# Fitting a minibinder to a Ner winged helix-turn-helix protein

Let's begin with a phenylalanine. It sits on a helix of our target, a Ner winged helix-turn-helix DNA-binding domain-containing protein from Rhizobiaceae, and offers its aromatic ring to an 83-residue minibinder. All the structures and binding effects we discuss are model predictions, and experiments might show something different.

Here is the target: MHRRQQADKQTHKSDPKIAEMTAIKSKLFAAGLTLLKIDRDYSLPRGTSGTTLREPNVKGERAIAAALGTRPEFLWRTRYHASGLRKSPQPAENYVRPATMAQRQNREAA

And here is our starting binder: QIQELLQELAKSGNPSLLNVGFIFIERLAEIEWELEEAEKESEEAAARVRAKKARLKSKLSSIAELAEERDLTEDEIERLFAQ

The two are predicted to dock like this:
Amino acid sequence: MHRRQQADKQTHKSDPKIAEMTAIKSKLFAAGLTLLKIDRDYSLPRGTSGTTLREPNVKGERAIAAALGTRPEFLWRTRYHASGLRKSPQPAENYVRPATMAQRQNREAA
Amino acid sequence: QIQELLQELAKSGNPSLLNVGFIFIERLAEIEWELEEAEKESEEAAARVRAKKARLKSKLSSIAELAEERDLTEDEIERLFAQ
């Protein structure tokens, strides 16, 4: 049996929030769903689903999960306990945005 | 042909390529919504939005090729589509 170490090491060590977000984007893409359509269909403010991919937002989590036909705890292991209860308070690291988002935020503040 | 490229991007194991397809579809959805509103206003407004849609579509292949050459961030991809 040959090792599978390389893929696991790179994905989990680099940024588990990016890996989680990428998996959700992959599911949305495969299902033919857009963030805009989810915001429209679930009566969310424009941009809510996009924000939800980057940081905790209970309404967006419920909407994205419903659109994908699943539950939020199966999409966000960093935000929900295995039992299905949402973590409260959310771990502080869940609010740390990727550098790319921080750059966009800084540009808007300037 | 765009449909075939999108299917390839959706099946890719490369996160950069996946993001190119994902962002493209999101931008296209925004433009389609904009087109609905523009059609209510005037044919001139609709024509401007159709041109915007055509420009978005014309960028997909080149941005996907760049993503195959190197990993692109989401911000880089968004910037490339916005040019």

That phenylalanine is target F29, and binder A10 and L18 rest against it. A turn away, target K25 makes a hydrogen bond with binder N19 and a salt bridge with binder E74. Further along the binder's second helix, F22 lies against target K25, L28, L35 and L53, while E26 hydrogen-bonds to the backbone of target L35 and L36. Binder A29 meets target T34, and binder W33 covers target L36 and R40.

Each trial alters the best design so far, which we call the parent sequence.

## Trial 1: N19M

For the binder carrying N19M, predicted association with the target is disfavored relative to the parent sequence. Methionine on helix 2 can lie along target K25, but it gives up asparagine's hydrogen bond. The binder also shifts, and its E26 loses the bond to the target L36 backbone. Together, those losses may outweigh the new packing.

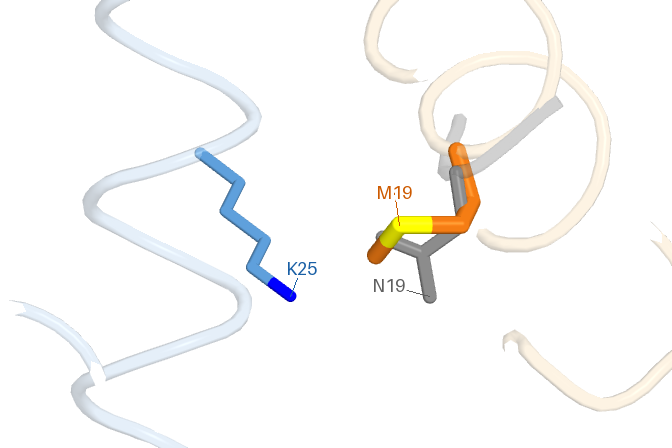
N19M beside target K25, with the old side chain in gray, the new one in orange and the target in blue. Throughout, dashed lines are the polar contacts of just the one model drawn; the text follows the consensus of the predictions, so the two can differ.

## Trial 2: F22Y and I25H

We can label these two helix 2 substitutions as reducing predicted affinity. H25 reaches target F29, G32, L33 and T34, where isoleucine only grazed the surface. But Y22 keeps just target K25, leaving the three leucines. The shifted binder gains contacts through L6 and E36 while losing hydrogen bonds from N19 and E26, apparently a poor exchange.

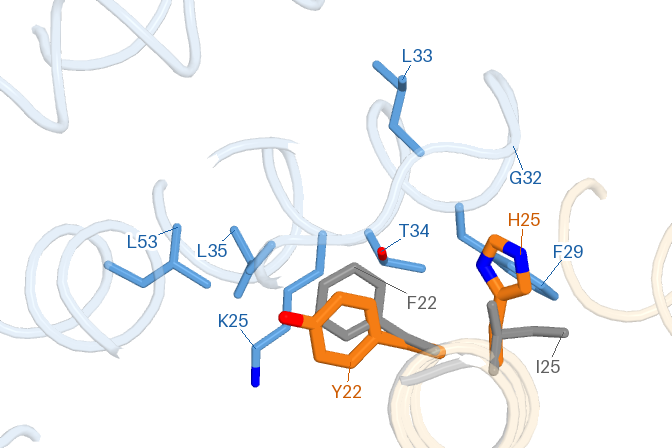
F22Y and I25H among target K25, F29, T34, L35 and L53.

## Trial 3: N19Y and E74W

With N19Y and E74W, the modelled complex is likely far looser than with the parent sequence. Both polar partners of target K25, on helices 2 and 4, become bulky aromatics, and the binder can no longer be placed reliably. Stranding the lysine is a plausible cause, though we cannot separate the substitutions.

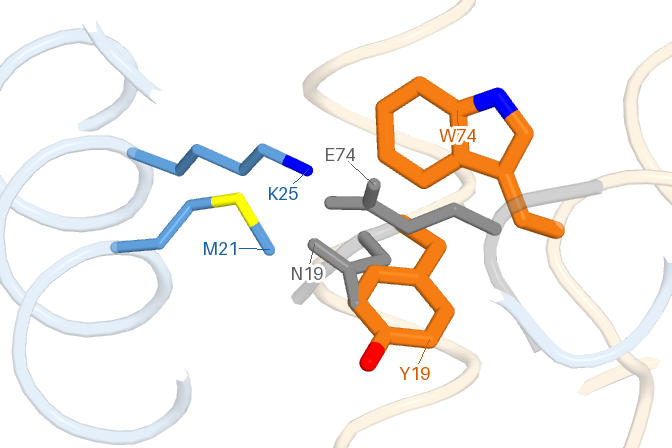
N19Y and E74W near target M21 and K25.

## Trial 4: I25Y and E26W

With I25Y and E26W, computed association is strongly disfavored against the parent sequence. No dependable binding arrangement emerges. Tryptophan cannot accept backbone hydrogen bonds as glutamate does from target L35 and L36, and two large neighboring rings may crowd the surface around target T34.

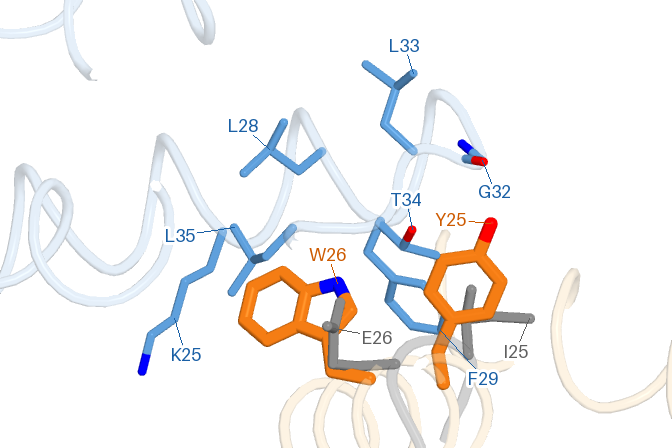
I25Y and E26W with target F29 and the stretch from G32 to L35.

## Trial 5: F22Y

F22Y alone comes out as sharply reducing predicted affinity. Just one added hydroxyl leaves the binder's position uncertain. Phenylalanine sits among target L28, L35 and L53, whose side chains offer a hydroxyl no partner, so burying it is probably costly. The milder loss in trial 2 suggests that H25 partly compensates there.

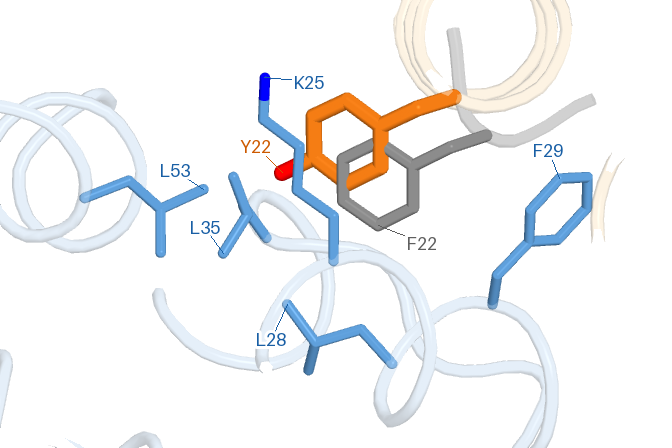
F22Y amid target K25, L28, F29, L35 and L53.

## Trial 6: P15Q

The binder bearing P15Q is expected to form a looser complex than the parent sequence. Proline, early in helix 2, brushes target T22, and glutamine only brushes I18 and T22. The binder moves, bringing L6 onto target F29 but breaking the bond from E26 to target L36. Perhaps proline's rigidity helps position this helix.

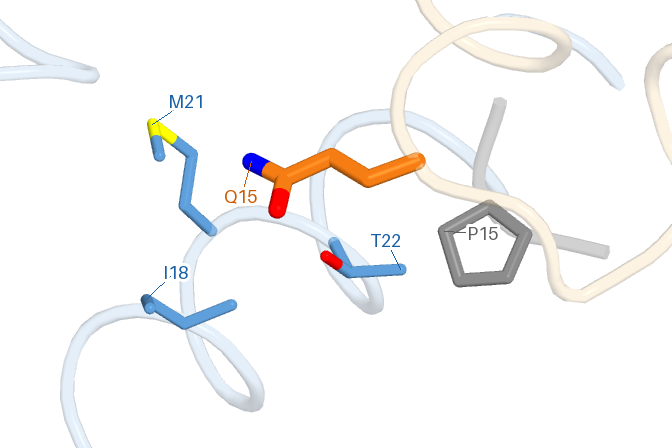
P15Q near target I18, M21 and T22.

## Trial 7: L9H and E78N

For the binder carrying L9H and E78N, modelled association is far less favorable than for the parent sequence. We get no trustworthy placement. In the parent, L9 on helix 1 skims target F29, while E78 on helix 4 has no lasting partner. A polar histidine may suit that hydrophobic edge poorly, but either substitution could be responsible.

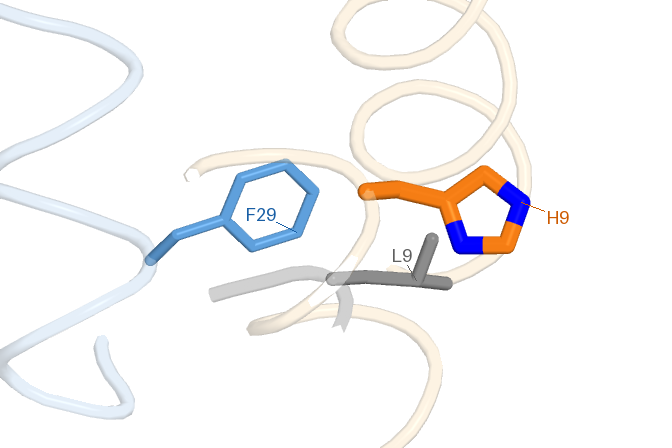
L9H beside target F29.

## Trial 8: E78R

Our reading of E78R is that it lowers predicted affinity. Neither glutamate nor arginine holds a steady contact with the target, so local contacts don't explain this. The binder does shift, again losing the bond between its E26 and target L36, which suggests an indirect effect of reversing the charge.

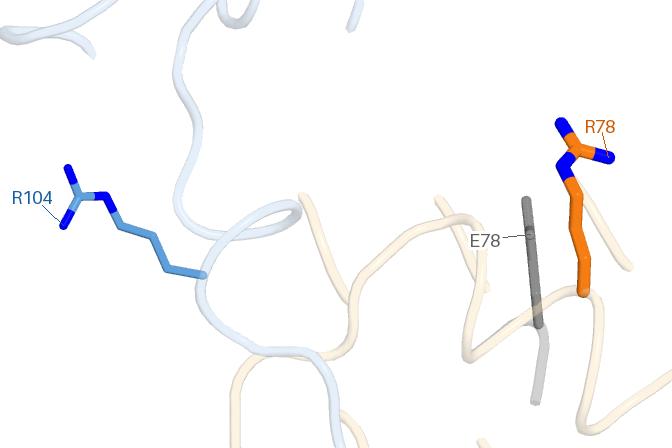
E78R shown with target R104.

## Trial 9: L6Y and E26D

With L6Y and E26D, the computed complex is likely much looser than the parent's. Its geometry is unresolved. Aspartate keeps glutamate's charge but is one carbon shorter, so it may fall short of the target L35 and L36 backbone. Tyrosine on helix 1 could also contribute, adding bulk where leucine lightly meets target F29.

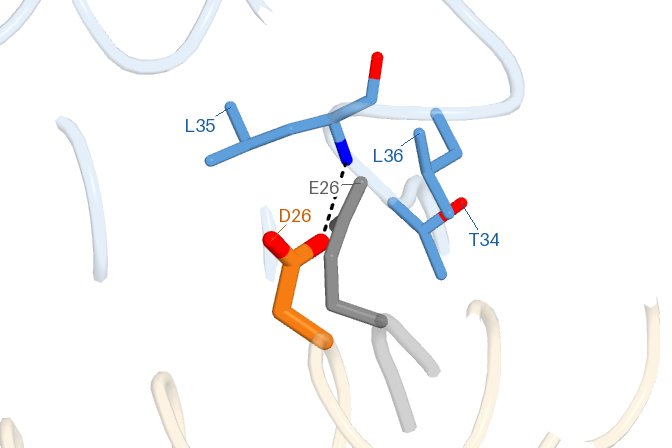
E26D alongside target T34, L35 and L36.

## Trial 10: L18F and D75E

The prediction marks L18F with D75E as affinity-reducing. F18 adds target K25 to leucine's contacts with S26 and F29, while position 75 loses a faint touch on target M101. As the binder shifts, A29 and E36 gain contacts, but F22 leaves target L28 and E26 loses its bond to target L36. The larger ring may be nudging helix 2 out of place.

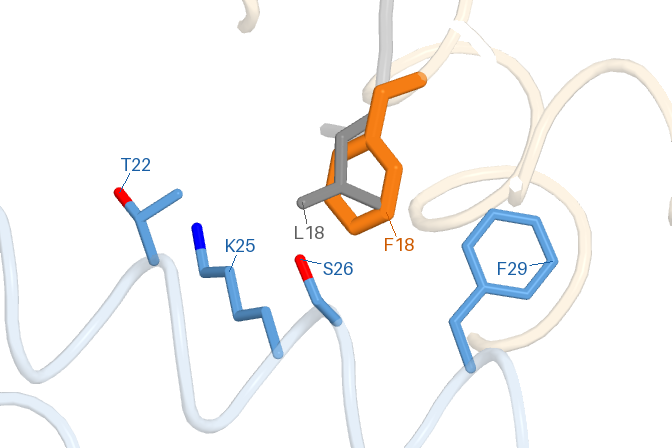
L18F against target T22, K25, S26 and F29.

## Trial 11: G21I and F22W

We expect a far looser complex with G21I and F22W than with the parent sequence. The binder finds no convincing position. G21 passes close to target F29, and F22 already fits against the target's leucines. Enlarging both probably overfills this face of helix 2, though we can't divide the blame.

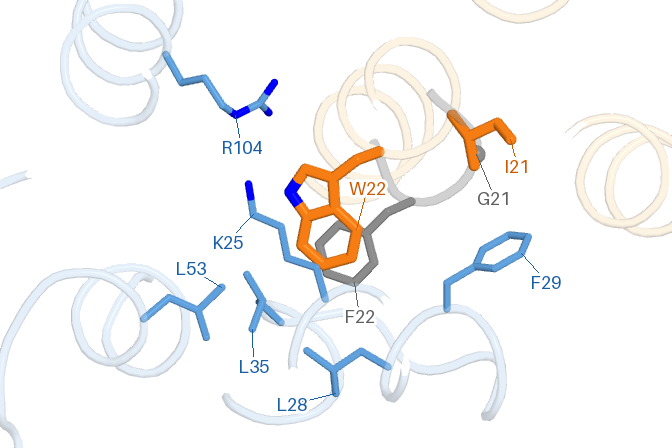
G21I and F22W with target K25, L28, F29, L35 and L53.

## Trial 12: L18I and E26Q

For the binder carrying L18I and E26Q, predicted association is favored over the parent sequence. I18 contacts target K25 and S26 and releases F29, which binder L6 picks up as the binder shifts. Q26 keeps the backbone bond to target L35 and adds packing against T34. The bond to target L36 goes, so that bond is evidently dispensable here.

The helix may simply sit better, but neither substitution can claim the gain alone. We carry both forward in the new parent sequence.

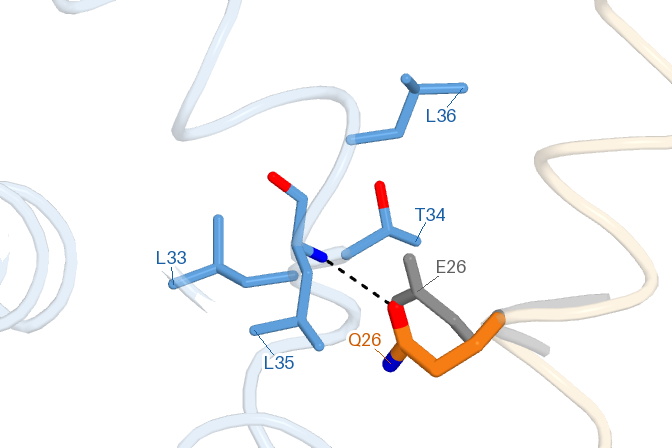
E26Q beside target L33, T34, L35 and L36.

## Trial 13: P15Q

On this new parent, P15Q again registers as reducing computed affinity. As before, a glancing contact with target T22 becomes glancing contacts with I18 and T22, and the binder moves. Seeing this on two backgrounds strengthens our inference that proline contributes through backbone shape.

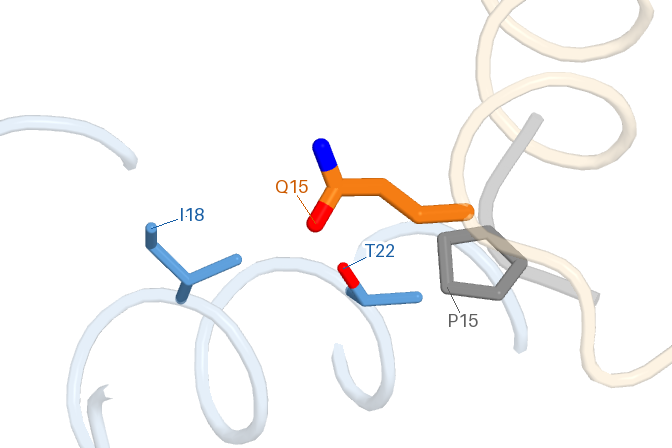
P15Q with target I18 and T22.

## Trial 14: E30D and T73I

The complex bearing E30D and T73I is predicted to be much looser than the parent's. There is no reliable arrangement to inspect. E30 on helix 2 only just reaches target L36 and R46, and aspartate may be too short. T73, in a binder loop, has no regular target contact, but replacing it could disturb the fold beside E74.

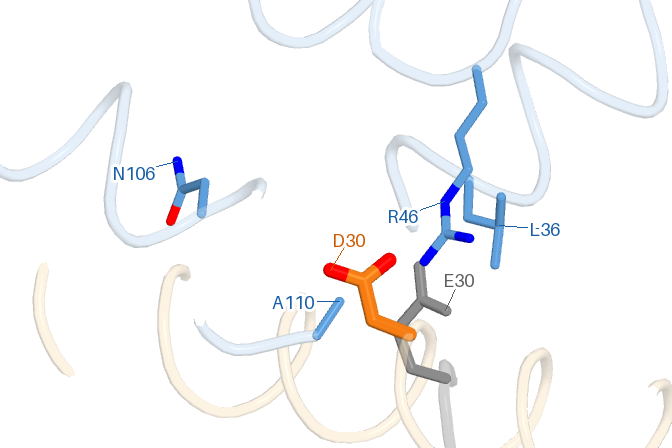
E30D with target L36, R46, N106 and A110.

## Trial 15: N19M

With N19M added to I18 and Q26, modelled association is favored over the parent sequence. Methionine again trades a hydrogen bond for packing along target K25. This time the binder stays put: I25 settles against target T34, E30 meets target L36, and Q26 gains a backbone bond to target L33, although F22 loses target L35 and L53.

Why the reversal from trial 1? Possibly I18 and Q26 seat the helix so that methionine fits. Glutamine can also donate a hydrogen bond to a backbone carbonyl, which charged glutamate cannot. M19 joins the parent sequence.

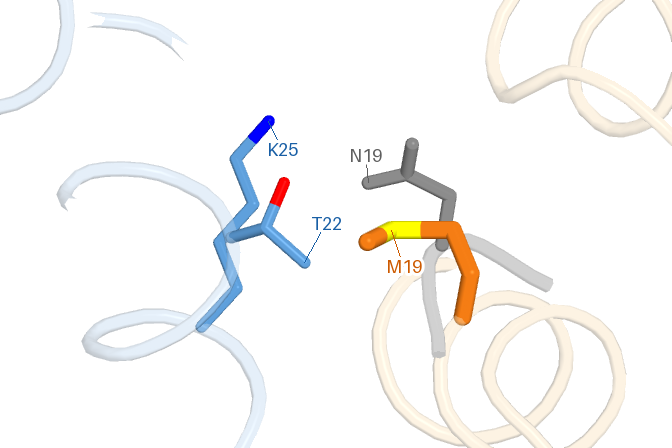
N19M near target T22 and K25.

## Trial 16: F22L and E74I

F22L with E74I counts as a large reduction in predicted affinity. The binder's placement becomes uncertain. Leucine removes the ring that lies against target K25, L28 and F29, and isoleucine removes the salt bridge to K25. Either loss could matter, and they arrive together.

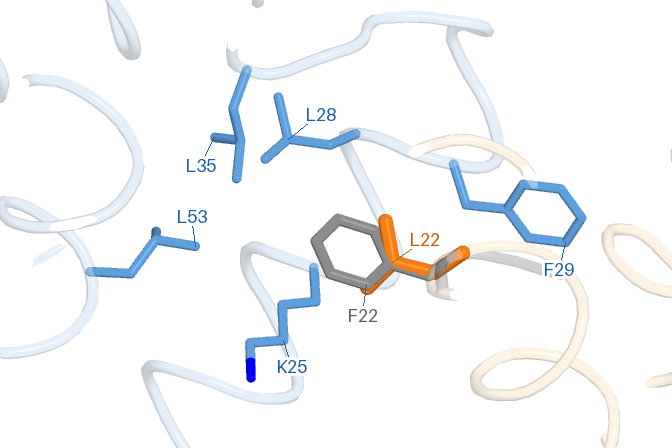
F22L, with the variant laid onto the parent's pose, among target K25, L28, F29, L35 and L53.

## Trial 17: A29M and E36D

With A29M and E36D on helix 2, the modelled complex is likely far looser than with the parent sequence. Methionine keeps alanine's contact with target T34 and adds L36, while D36 loses glutamate's slight reach to target R40. Binder Q26 also loses its bond to target L33. Extra bulk at 29 may pry at that loop, though the shorter acid could share responsibility.

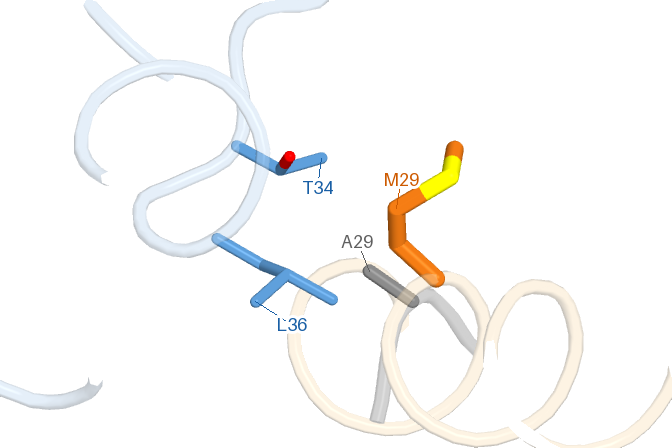
A29M next to target T34 and L36.

## Trial 18: L6A

For the binder carrying L6A, computed association is strongly disfavored relative to the parent sequence. Alanine on helix 1 still contacts target F29, and the binder shifts so that its F22 regains target L35. A methyl group covers much less of a ring than leucine does, so lost burial, or weaker support within the binder, may explain the drop.

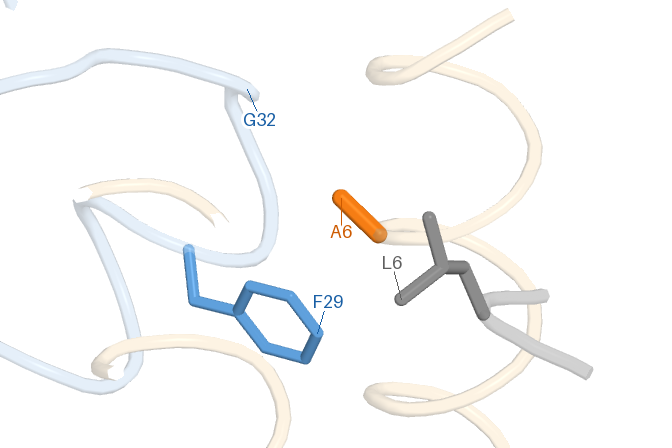
L6A near target F29 and G32, with the old binder laid onto the new pose.

## The design with L18I, N19M and E26Q

Our best design comes from trial 15, and its predicted binding is far better than the starting binder's.

Here is its sequence: QIQELLQELAKSGNPSLIMVGFIFIQRLAEIEWELEEAEKESEEAAARVRAKKARLKSKLSSIAELAEERDLTEDEIERLFAQ

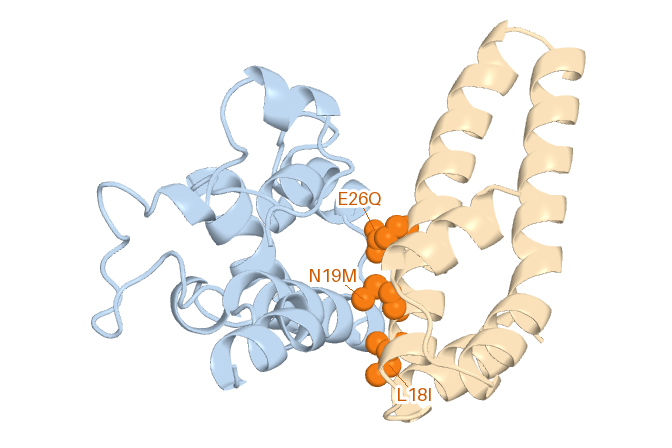
The whole final complex, with the target in pale blue, the binder in pale orange, and the L18I, N19M and E26Q side chains as orange spheres.

## What this target wants

So we return to target F29. The predictions favor a hydrophobic surround for it, built from binder L6, L9, A10, F22 and I25. Leucine is much preferred to alanine at 6, and phenylalanine to tyrosine at 22. Tryptophan and leucine at 22 also fare poorly, though each comes with another substitution.

At target K25, the favored arrangement puts binder M19 and F22 along the side chain and an acid, E74, at its charged tip, with I18 on neighboring target S26. Methionine helps only on the background containing I18 and Q26.

Along target L33 to L35, the best model uses a long, neutral amide, Q26, to bond to the backbone, with a small A29 against T34. Beyond that, binder E30 pairs with target R46, and binder W33, which we never vary, covers target L36, R40 and R46.

The predictions also favor keeping binder P15 and E78, despite their scant contact. With less certainty, because the substitutions come in pairs, they argue against shortening the side chains at 26, 30 and 36, removing the acid at 74, or crowding the binding face of helix 2 with bulky residues.